Side-chain preferences of a minibinder against an oomycete putative restriction endonuclease domain

A lone tryptophan marked one end of the binding site on the target, a putative restriction endonuclease domain-containing protein from Oomycota. The site also took in lysine- and arginine-bearing segments, a short strand and the face of a long helix.

Target sequence: MNGDIELPGGAHVPAAPGRYHVDPPPDLNEVTDKRFFLEYDFPLLIVRDVASDAGSEMEKLEAHGQASDWKMNQRRSGYHIELDHAGYQFNLPSSSQEDAYQFQFIPSISYVDQSTWSAVSAQDKGKSYVPCVPTVVIERVTATEKVDSLHSKMSKFINCGTREGVVVDTRGDRVWVYNRGEEPTCEKLDTVLFDNWPEFELDCLAIRDARVRAGLK

The starting binder had 64 residues, forming two helices joined by a loop.

Starting sequence: SEEAEKKYEEYDKEFEELTKKMNKLRNNPPSSPEELKESRELSEEYVKVFRKLDISLDDFIESQ

Predicted starting complex, target first:
Amino acid sequence: MNGDIELPGGAHVPAAPGRYHVDPPPDLNEVTDKRFFLEYDFPLLIVRDVASDAGSEMEKLEAHGQASDWKMNQRRSGYHIELDHAGYQFNLPSSSQEDAYQFQFIPSISYVDQSTWSAVSAQDKGKSYVPCVPTVVIERVTATEKVDSLHSKMSKFINCGTREGVVVDTRGDRVWVYNRGEEPTCEKLDTVLFDNWPEFELDCLAIRDARVRAGLK
Amino acid sequence: SEEAEKKYEEYDKEFEELTKKMNKLRNNPPSSPEELKESRELSEEYVKVFRKLDISLDDFIESQ
Repeated sequence: MNGDIELPGGAHVPAAPGRYHVDPPPDLNEVTDKRFFLEYDFPLLIVRDVASDAGSEMEKLEAHGQASDWKMNQRRSGYHIELDHAGYQFNLPSSSQEDAYQFQFIPSISYVDQSTWSAVSAQDKGKSYVPCVPTVVIERVTATEKVDSLHSKMSKFINCGTREGVVVDTRGDRVWVYNRGEEPTCEKLDTVLFDNWPEFELDCLAIRDARVRAGLK
Repeated sequence: SEEAEKKYEEYDKEFEELTKKMNKLRNNPPSSPEELKESRELSEEYVKVFRKLDISLDDFIESQ
């Protein structure tokens, strides 16, 4: 009991990485415990470490830096991005559940276009998990976030409205590219161009180089 | 309005300062547990500033 993560309605889960059955879907905006990344993939509550291995942390710095550089150049455009720690909550398009979200995820990098962001109420824009579907999602393979789990997470984003997705696997020398209505493709690790994120390019080799130059595996 | 623009400019300055910290870490990679913790805390600070920027920008655009 003490040390557990307290959920809405008085339920508790261990304060440890894992996947725990929780039904009905909790609203993660009501959870004040910030020791972990919390995600929800109906009917599983996912508890993830905030930190990864040192090499993956170096790659994170570079990847987030690239998105931040883009945001610096675009900050009067009304575009929205997120870099870890905050997320999205949403349902499949066919769902009629307006107050219970089947999916609540924290992507590594996400971009929300102006029309999507403008449709979110001012109150909802202040939430840790914003009730919208991001336009573009970028995920990164780490020691704790493997390709298979990231494929599953990405498929939920795409099926619920995300237009483009990328899973960067620097140690596997590949990127997986997702487009709405298409099968994902696997490409050699290289710069990723986006149709739905204006003027942003993801330099995946620079991400790997940040880890390699620091001498980390 | 002028109030909305001033608020946006204030948050824009905060964003510039956080970006400078990020770029220092990118150029001088963290090598200790303390430095790694600082880098993680920077990500949390970004979430707060991105929201302030985008909400204040919405207010500024609406006031045009």

Each step made one or more swaps in the baseline, the best binder up to that point. All structures and outcomes were computed predictions rather than measurements, and real binding may differ.

1. Swapping Arg51 to Trp and Leu57 to His sharply decreased predicted affinity. In the binder's second helix, Arg51 had formed a salt bridge with target Glu82 and hydrogen bonds to the backbone of target Lys125 and Lys127. Tryptophan lay against that segment but, of these bonds, kept only that to Lys125. Losing the others plausibly hurt, although His57, newly bonded to the backbone of target Arg76, could not be excluded.

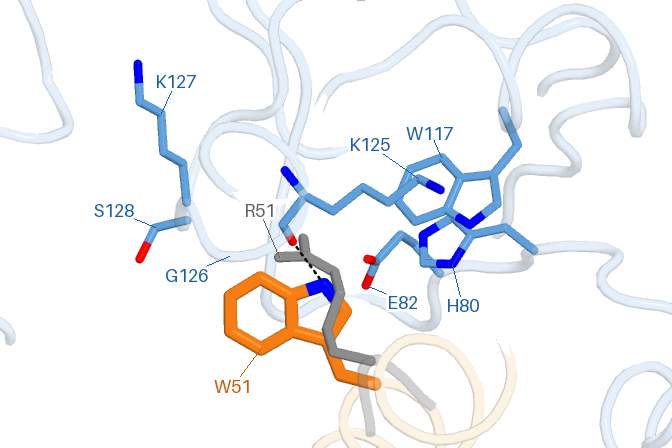
Arg51 to Trp, with the old side chain gray, the new one orange, and target residues including Glu82, Lys125 and Lys127 blue. The close-ups each come from a single predicted structure, whose polar contacts are dashed; the description keeps to bonds found in a majority of the models.

2. With Leu36 changed to Phe, the design outperformed the baseline in silico. Leucine, early in the second helix, had only grazed target Glu57 and Met58, whereas phenylalanine rested against both and against Ala54. The larger ring probably filled space beside the target helix, and it was carried forward.

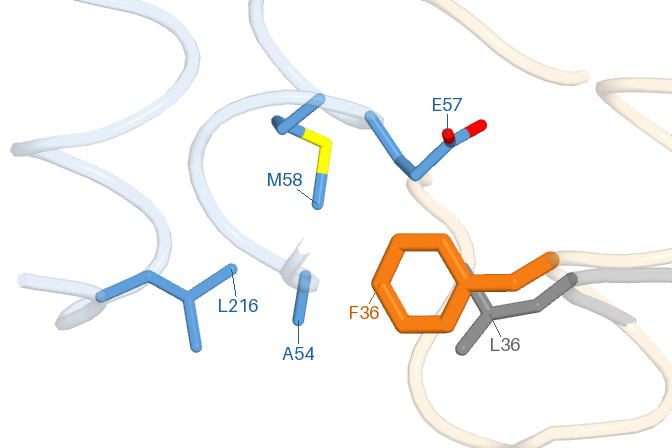
Leu36 to Phe, beside target Ala54, Glu57 and Met58.

3. Leu53 to Arg produced a large decrease in predicted affinity. Leucine had sat at the fringe of target Lys71 and Arg75, and arginine brought a positive charge close to Lys71, suggesting repulsion. Binder Glu16 also lost its salt bridge to target Arg75.

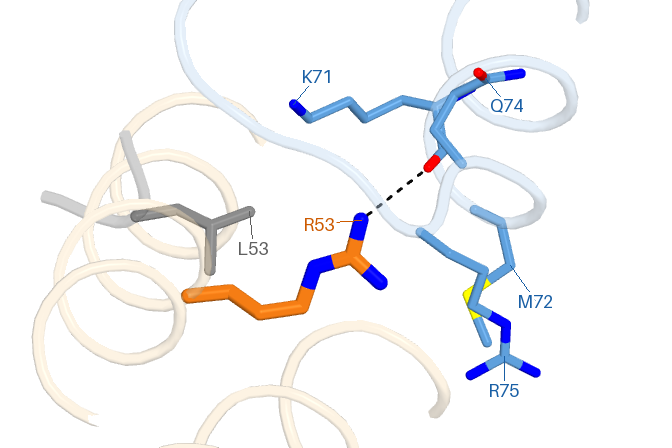
Leu53 to Arg, near target Lys71 and Arg75.

4. Ser43 to Leu with Glu62 to Lys left predicted affinity about the same, and neither was kept. Position 43 exchanged a hydrogen bond to target His64 for packing against Lys60 and His64, perhaps an even trade. Binder position 62 had no lasting partner in either form.

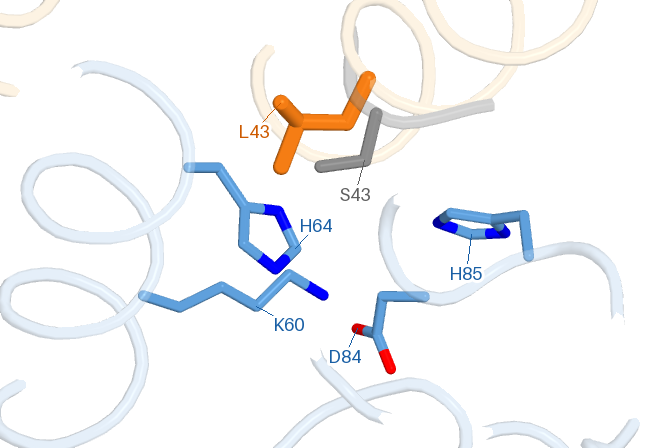
Ser43 to Leu, with target Lys60 and His64.

5. A design combining Tyr8 to Ile, Glu44 to Lys and Arg51 to Val underperformed in silico. Isoleucine gave up tyrosine's hydrogen bond to the backbone of target Arg75 and scarcely reached Arg76, while Lys44 still met target His85. Valine touched target Lys125 but could not reproduce arginine's polar bonds. The losses at either 8 or 51 could have been responsible.

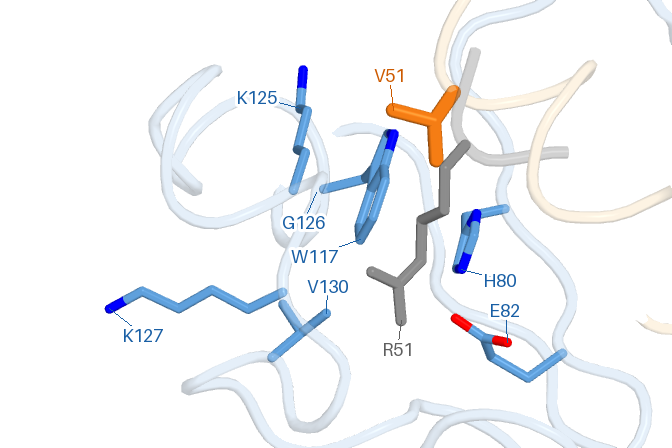
Arg51 to Val, among target Glu82, Trp117 and Lys125.

6. Predicted affinity decreased steeply after Glu16 to Ala, Leu25 to Val and Glu44 to Asp. Alanine, in the first helix, lost the salt bridge to target Arg75 and the packing against Met72. Val25 still met target Leu61, and Asp44 left target His85 to pair with Lys60. Removing Glu16 seemed the likeliest cause, though it was not tested alone.

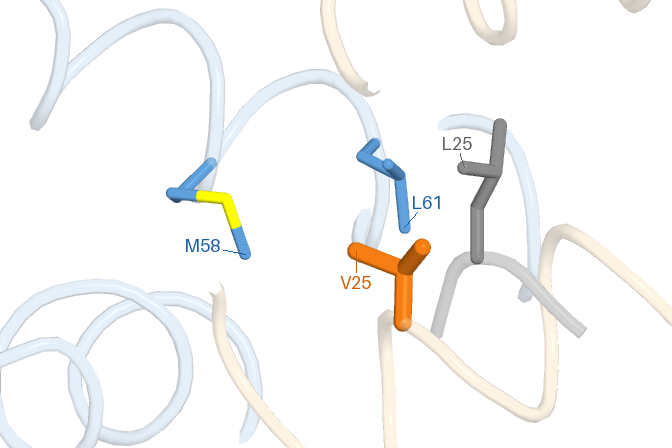
Leu25 to Val, beside target Met58 and Leu61.

7. Together, Asp54 to Gly, Asp59 to Glu and Glu62 to Lys increased predicted affinity, and all three entered the baseline. Aspartate had bonded to target Lys71 and His80, whereas glycine hydrogen-bonded through its backbone to target Trp117. The other swapped positions made no persistent contact, but binder Glu5 and Glu9 gained salt bridges to target Arg76. Removing a side chain may have let the binder settle differently, although no single swap could be credited.

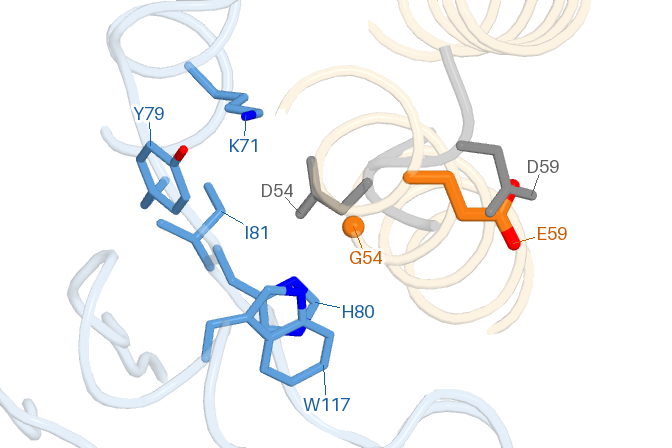
Asp54 to Gly and Asp59 to Glu, with target Lys71, His80 and Trp117.

8. The variant carrying Met22 to Asn, Arg40 to His and Gly54 to Val greatly underperformed in silico. Methionine had lain along target Leu61, His64 and Gly65, while asparagine offered only a hydrogen bond to the Leu61 backbone. Valine replaced glycine's bond to target Trp117 with packing against His80 and Trp117. Either change may have outweighed the new hydrogen bonds from His40 to target Glu57 and Lys60.

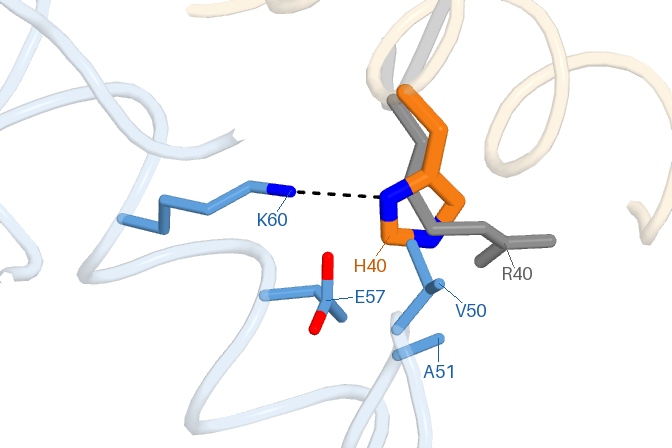
Arg40 to His, near target Val50, Ala51, Glu57 and Lys60.

9. An increase in predicted affinity followed Asp12 to Gln and Phe50 to Leu, and both were retained. Glutamine stayed against target Arg75 without the former salt bridge. Leucine kept contact with Ile81 and Leu83 on the target strand while releasing Glu82. A smaller hydrophobic group may have fitted more comfortably, but the contacts gave no clear explanation.

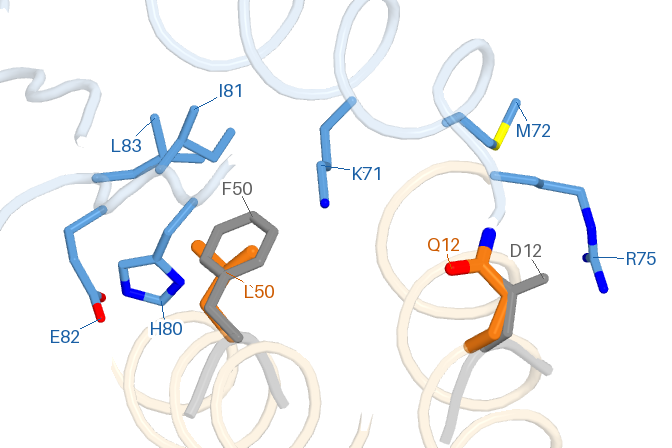
Phe50 to Leu and Asp12 to Gln, with target Arg75, Ile81 and Leu83.

10. Tyr8 to Phe performed on a par with the baseline in silico and was not adopted. The ring still leaned on target Arg76, so the hydroxyl's lost hydrogen bond to that residue's backbone appeared dispensable.

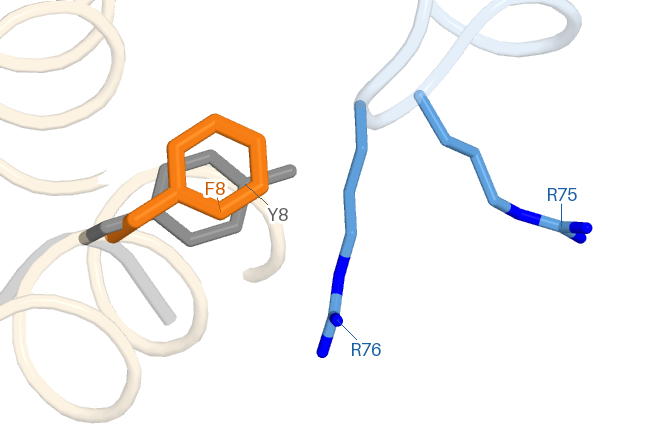
Tyr8 to Phe, beside target Arg75 and Arg76.

11. Shortening Val47 to Ala made little difference to predicted affinity, and valine stayed. Alanine kept contact with target His85 but no longer reached Ala86, suggesting that the extra bulk contributed little.

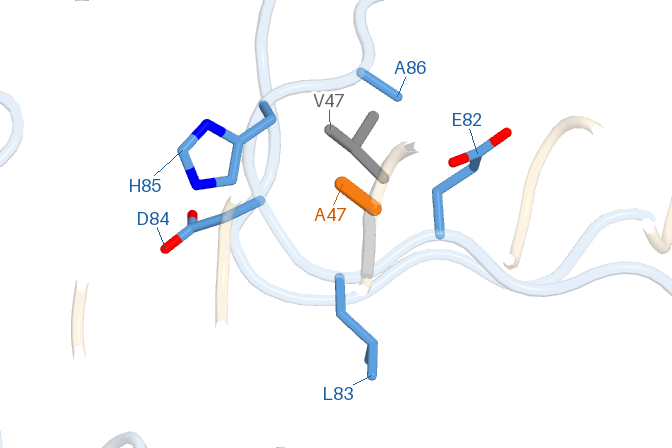
Val47 to Ala, next to target His85 and Ala86.

12. When Gln12 to Asp, Ser43 to Leu and Arg51 to His were combined, predicted affinity decreased greatly. Asp12 lost touch with target Arg75, and position 43 remained loosely engaged. Histidine forfeited arginine's salt bridge to target Glu82, its packing against Trp117 and its backbone hydrogen bonds, probably the most costly of these changes.

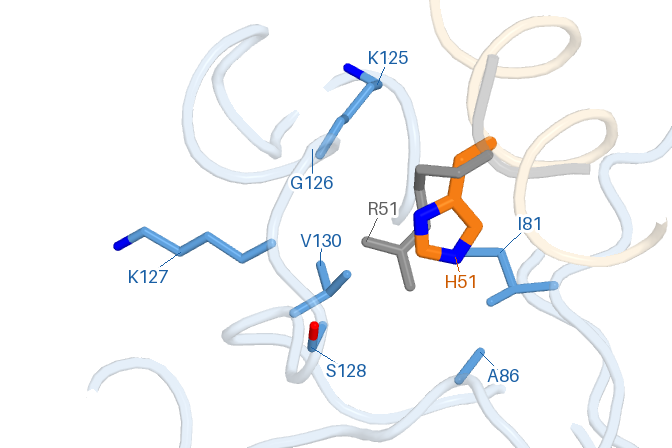
Arg51 to His, among target Ala86, Lys125, Lys127 and Val130.

13. Leu50 to Val roughly matched the baseline in silico, and leucine was kept. Valine only brushed the target strand, where leucine had rested on Ile81 and Leu83. Close packing at this position was apparently not essential.

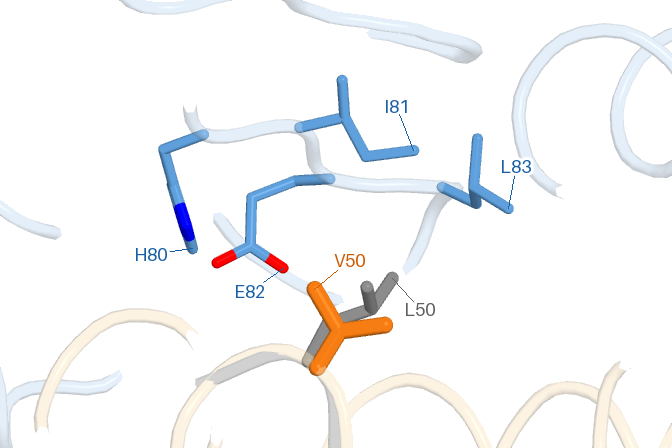
Leu50 to Val, with target His80, Ile81, Glu82 and Leu83.

14. With Gln12 to Asp, Arg40 to Lys and Leu53 to Arg, the binder underperformed in silico by a wide margin. Asp12 hardly reached target Arg75, and position 40 shifted from target Ala51 to Val50. Arg53 again approached the like charge of target Lys71 and, given its effect alone in step 3, was the probable cause.

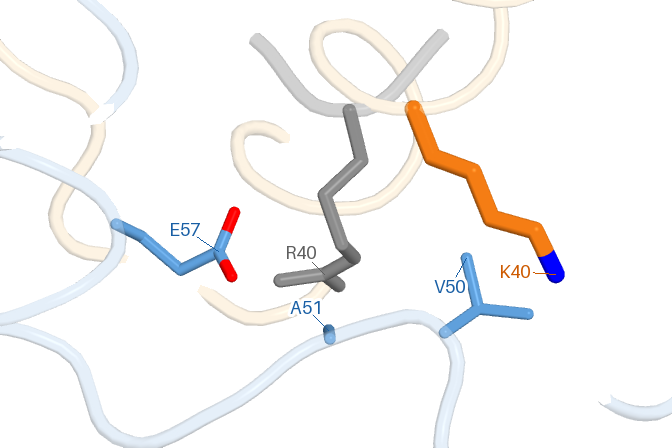
Arg40 to Lys, near target Val50, Ala51 and Glu57.

15. Pairing Arg51 to His with Leu53 to Arg strongly decreased predicted affinity. Histidine hydrogen-bonded to target Glu82 and the Lys125 backbone but formed no salt bridge, while Arg53 pressed against target Lys71. In effect, a positive charge had moved from an acidic partner to a basic neighbour, presumably exchanging attraction for repulsion.

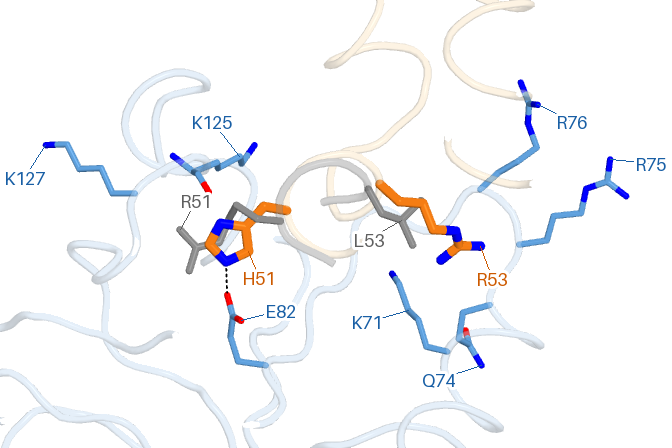
Arg51 to His and Leu53 to Arg, with target Lys71, Glu82 and Lys125.

16. Predicted affinity held steady after Ala4 to Leu and Met22 to Val, and the baseline stood. Position 4 had no stable target contact before or after. Methionine had met target His64 and Gly65, whereas valine merely skimmed Leu61 and Gly65, so a smaller nonpolar residue seemed tolerable here.

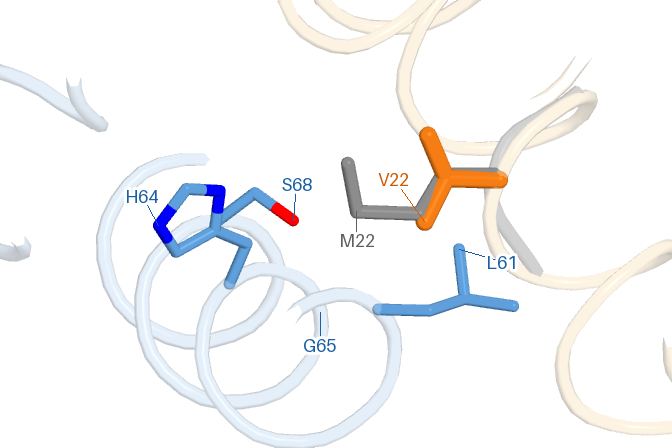
Met22 to Val, alongside target Leu61, His64 and Gly65.

17. Gln12 to Asp with Val47 to Ala left predicted affinity essentially unchanged, and neither was carried forward. Aspartate restored the salt bridge to target Arg75, and alanine again lost target Ala86. Since Ala47 alone had been neutral, aspartate and glutamine appeared interchangeable at position 12, pointing to Leu50 as the likelier source of the gain in step 9.

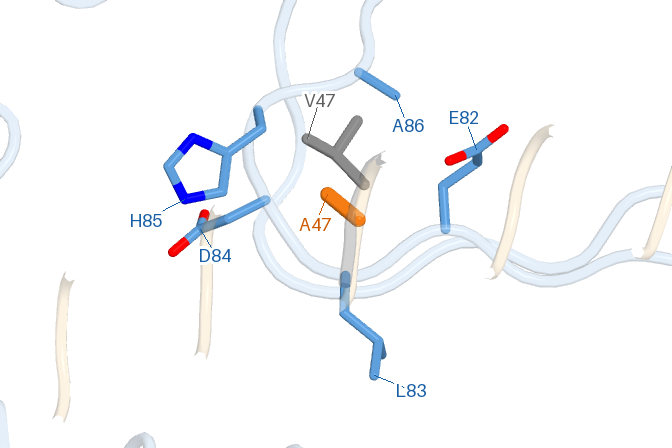
Val47 to Ala, near target Leu83, His85 and Ala86.

18. The combination of Tyr8 to Phe and Arg51 to His underperformed in silico. Phe8 remained against target Arg76. Histidine managed a hydrogen bond to target Glu82 but lost the salt bridge and the contacts with Trp117, Lys125 and Lys127. Because Phe8 alone had been neutral, the shorter, largely uncharged histidine was the likely cause.

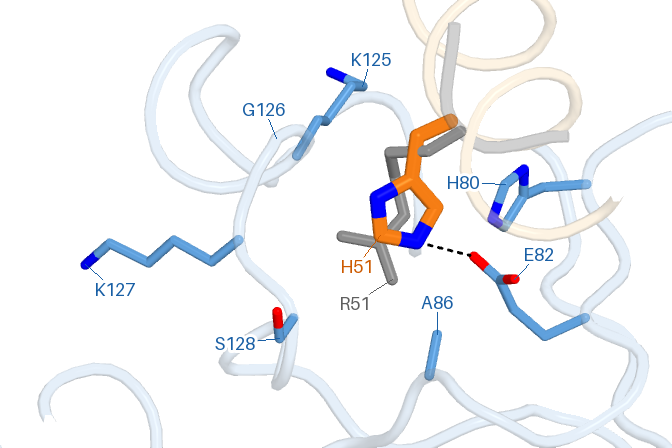
Arg51 to His, with target Glu82, Lys125 and Lys127.

The best design overall came from step 9 and far outperformed the starting binder in silico. It carried Asp12 to Gln, Leu36 to Phe, Phe50 to Leu, Asp54 to Gly, Asp59 to Glu and Glu62 to Lys, and its interface was predicted with confidence.

Final sequence: SEEAEKKYEEYQKEFEELTKKMNKLRNNPPSSPEEFKESRELSEEYVKVLRKLGISLDEFIKSQ

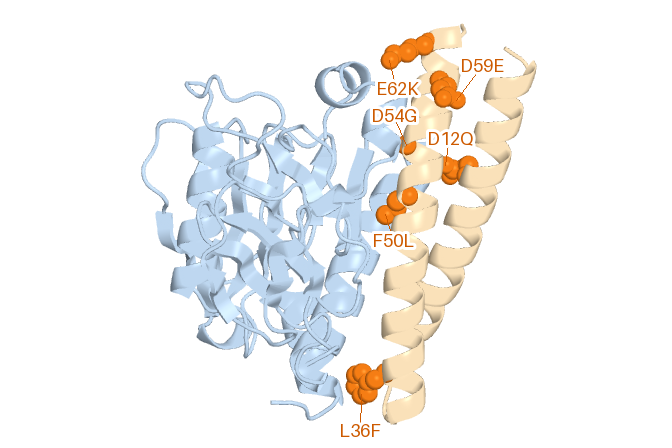
The whole final complex, with the target pale blue, the binder pale orange and side chains that differ from the start as orange spheres.

On the binder's second helix, the predictions favored an aromatic ring at 36 against target Ala54, Glu57 and Met58, and arginine at 51 to link target Glu82 with the backbone of Lys125 and Lys127. Less directly, they supported a modest aliphatic residue at 50, facing the target strand, and glycine at 54, beside target Trp117. On the first helix, the favored designs kept an aromatic residue at 8 against target Arg76, glutamate at 16 for target Arg75, and a nonpolar residue at 22, although the evidence against alternatives came from combined swaps. Binder Phe15 and Arg26 also engaged the long target helix but were never varied.

Binder positions 12, 43 and 47 tolerated some change. The predictions most consistently disfavored placing arginine at 53, next to the positive charge of target Lys71, and designs that replaced binder Arg51 with a residue lacking its charge and reach.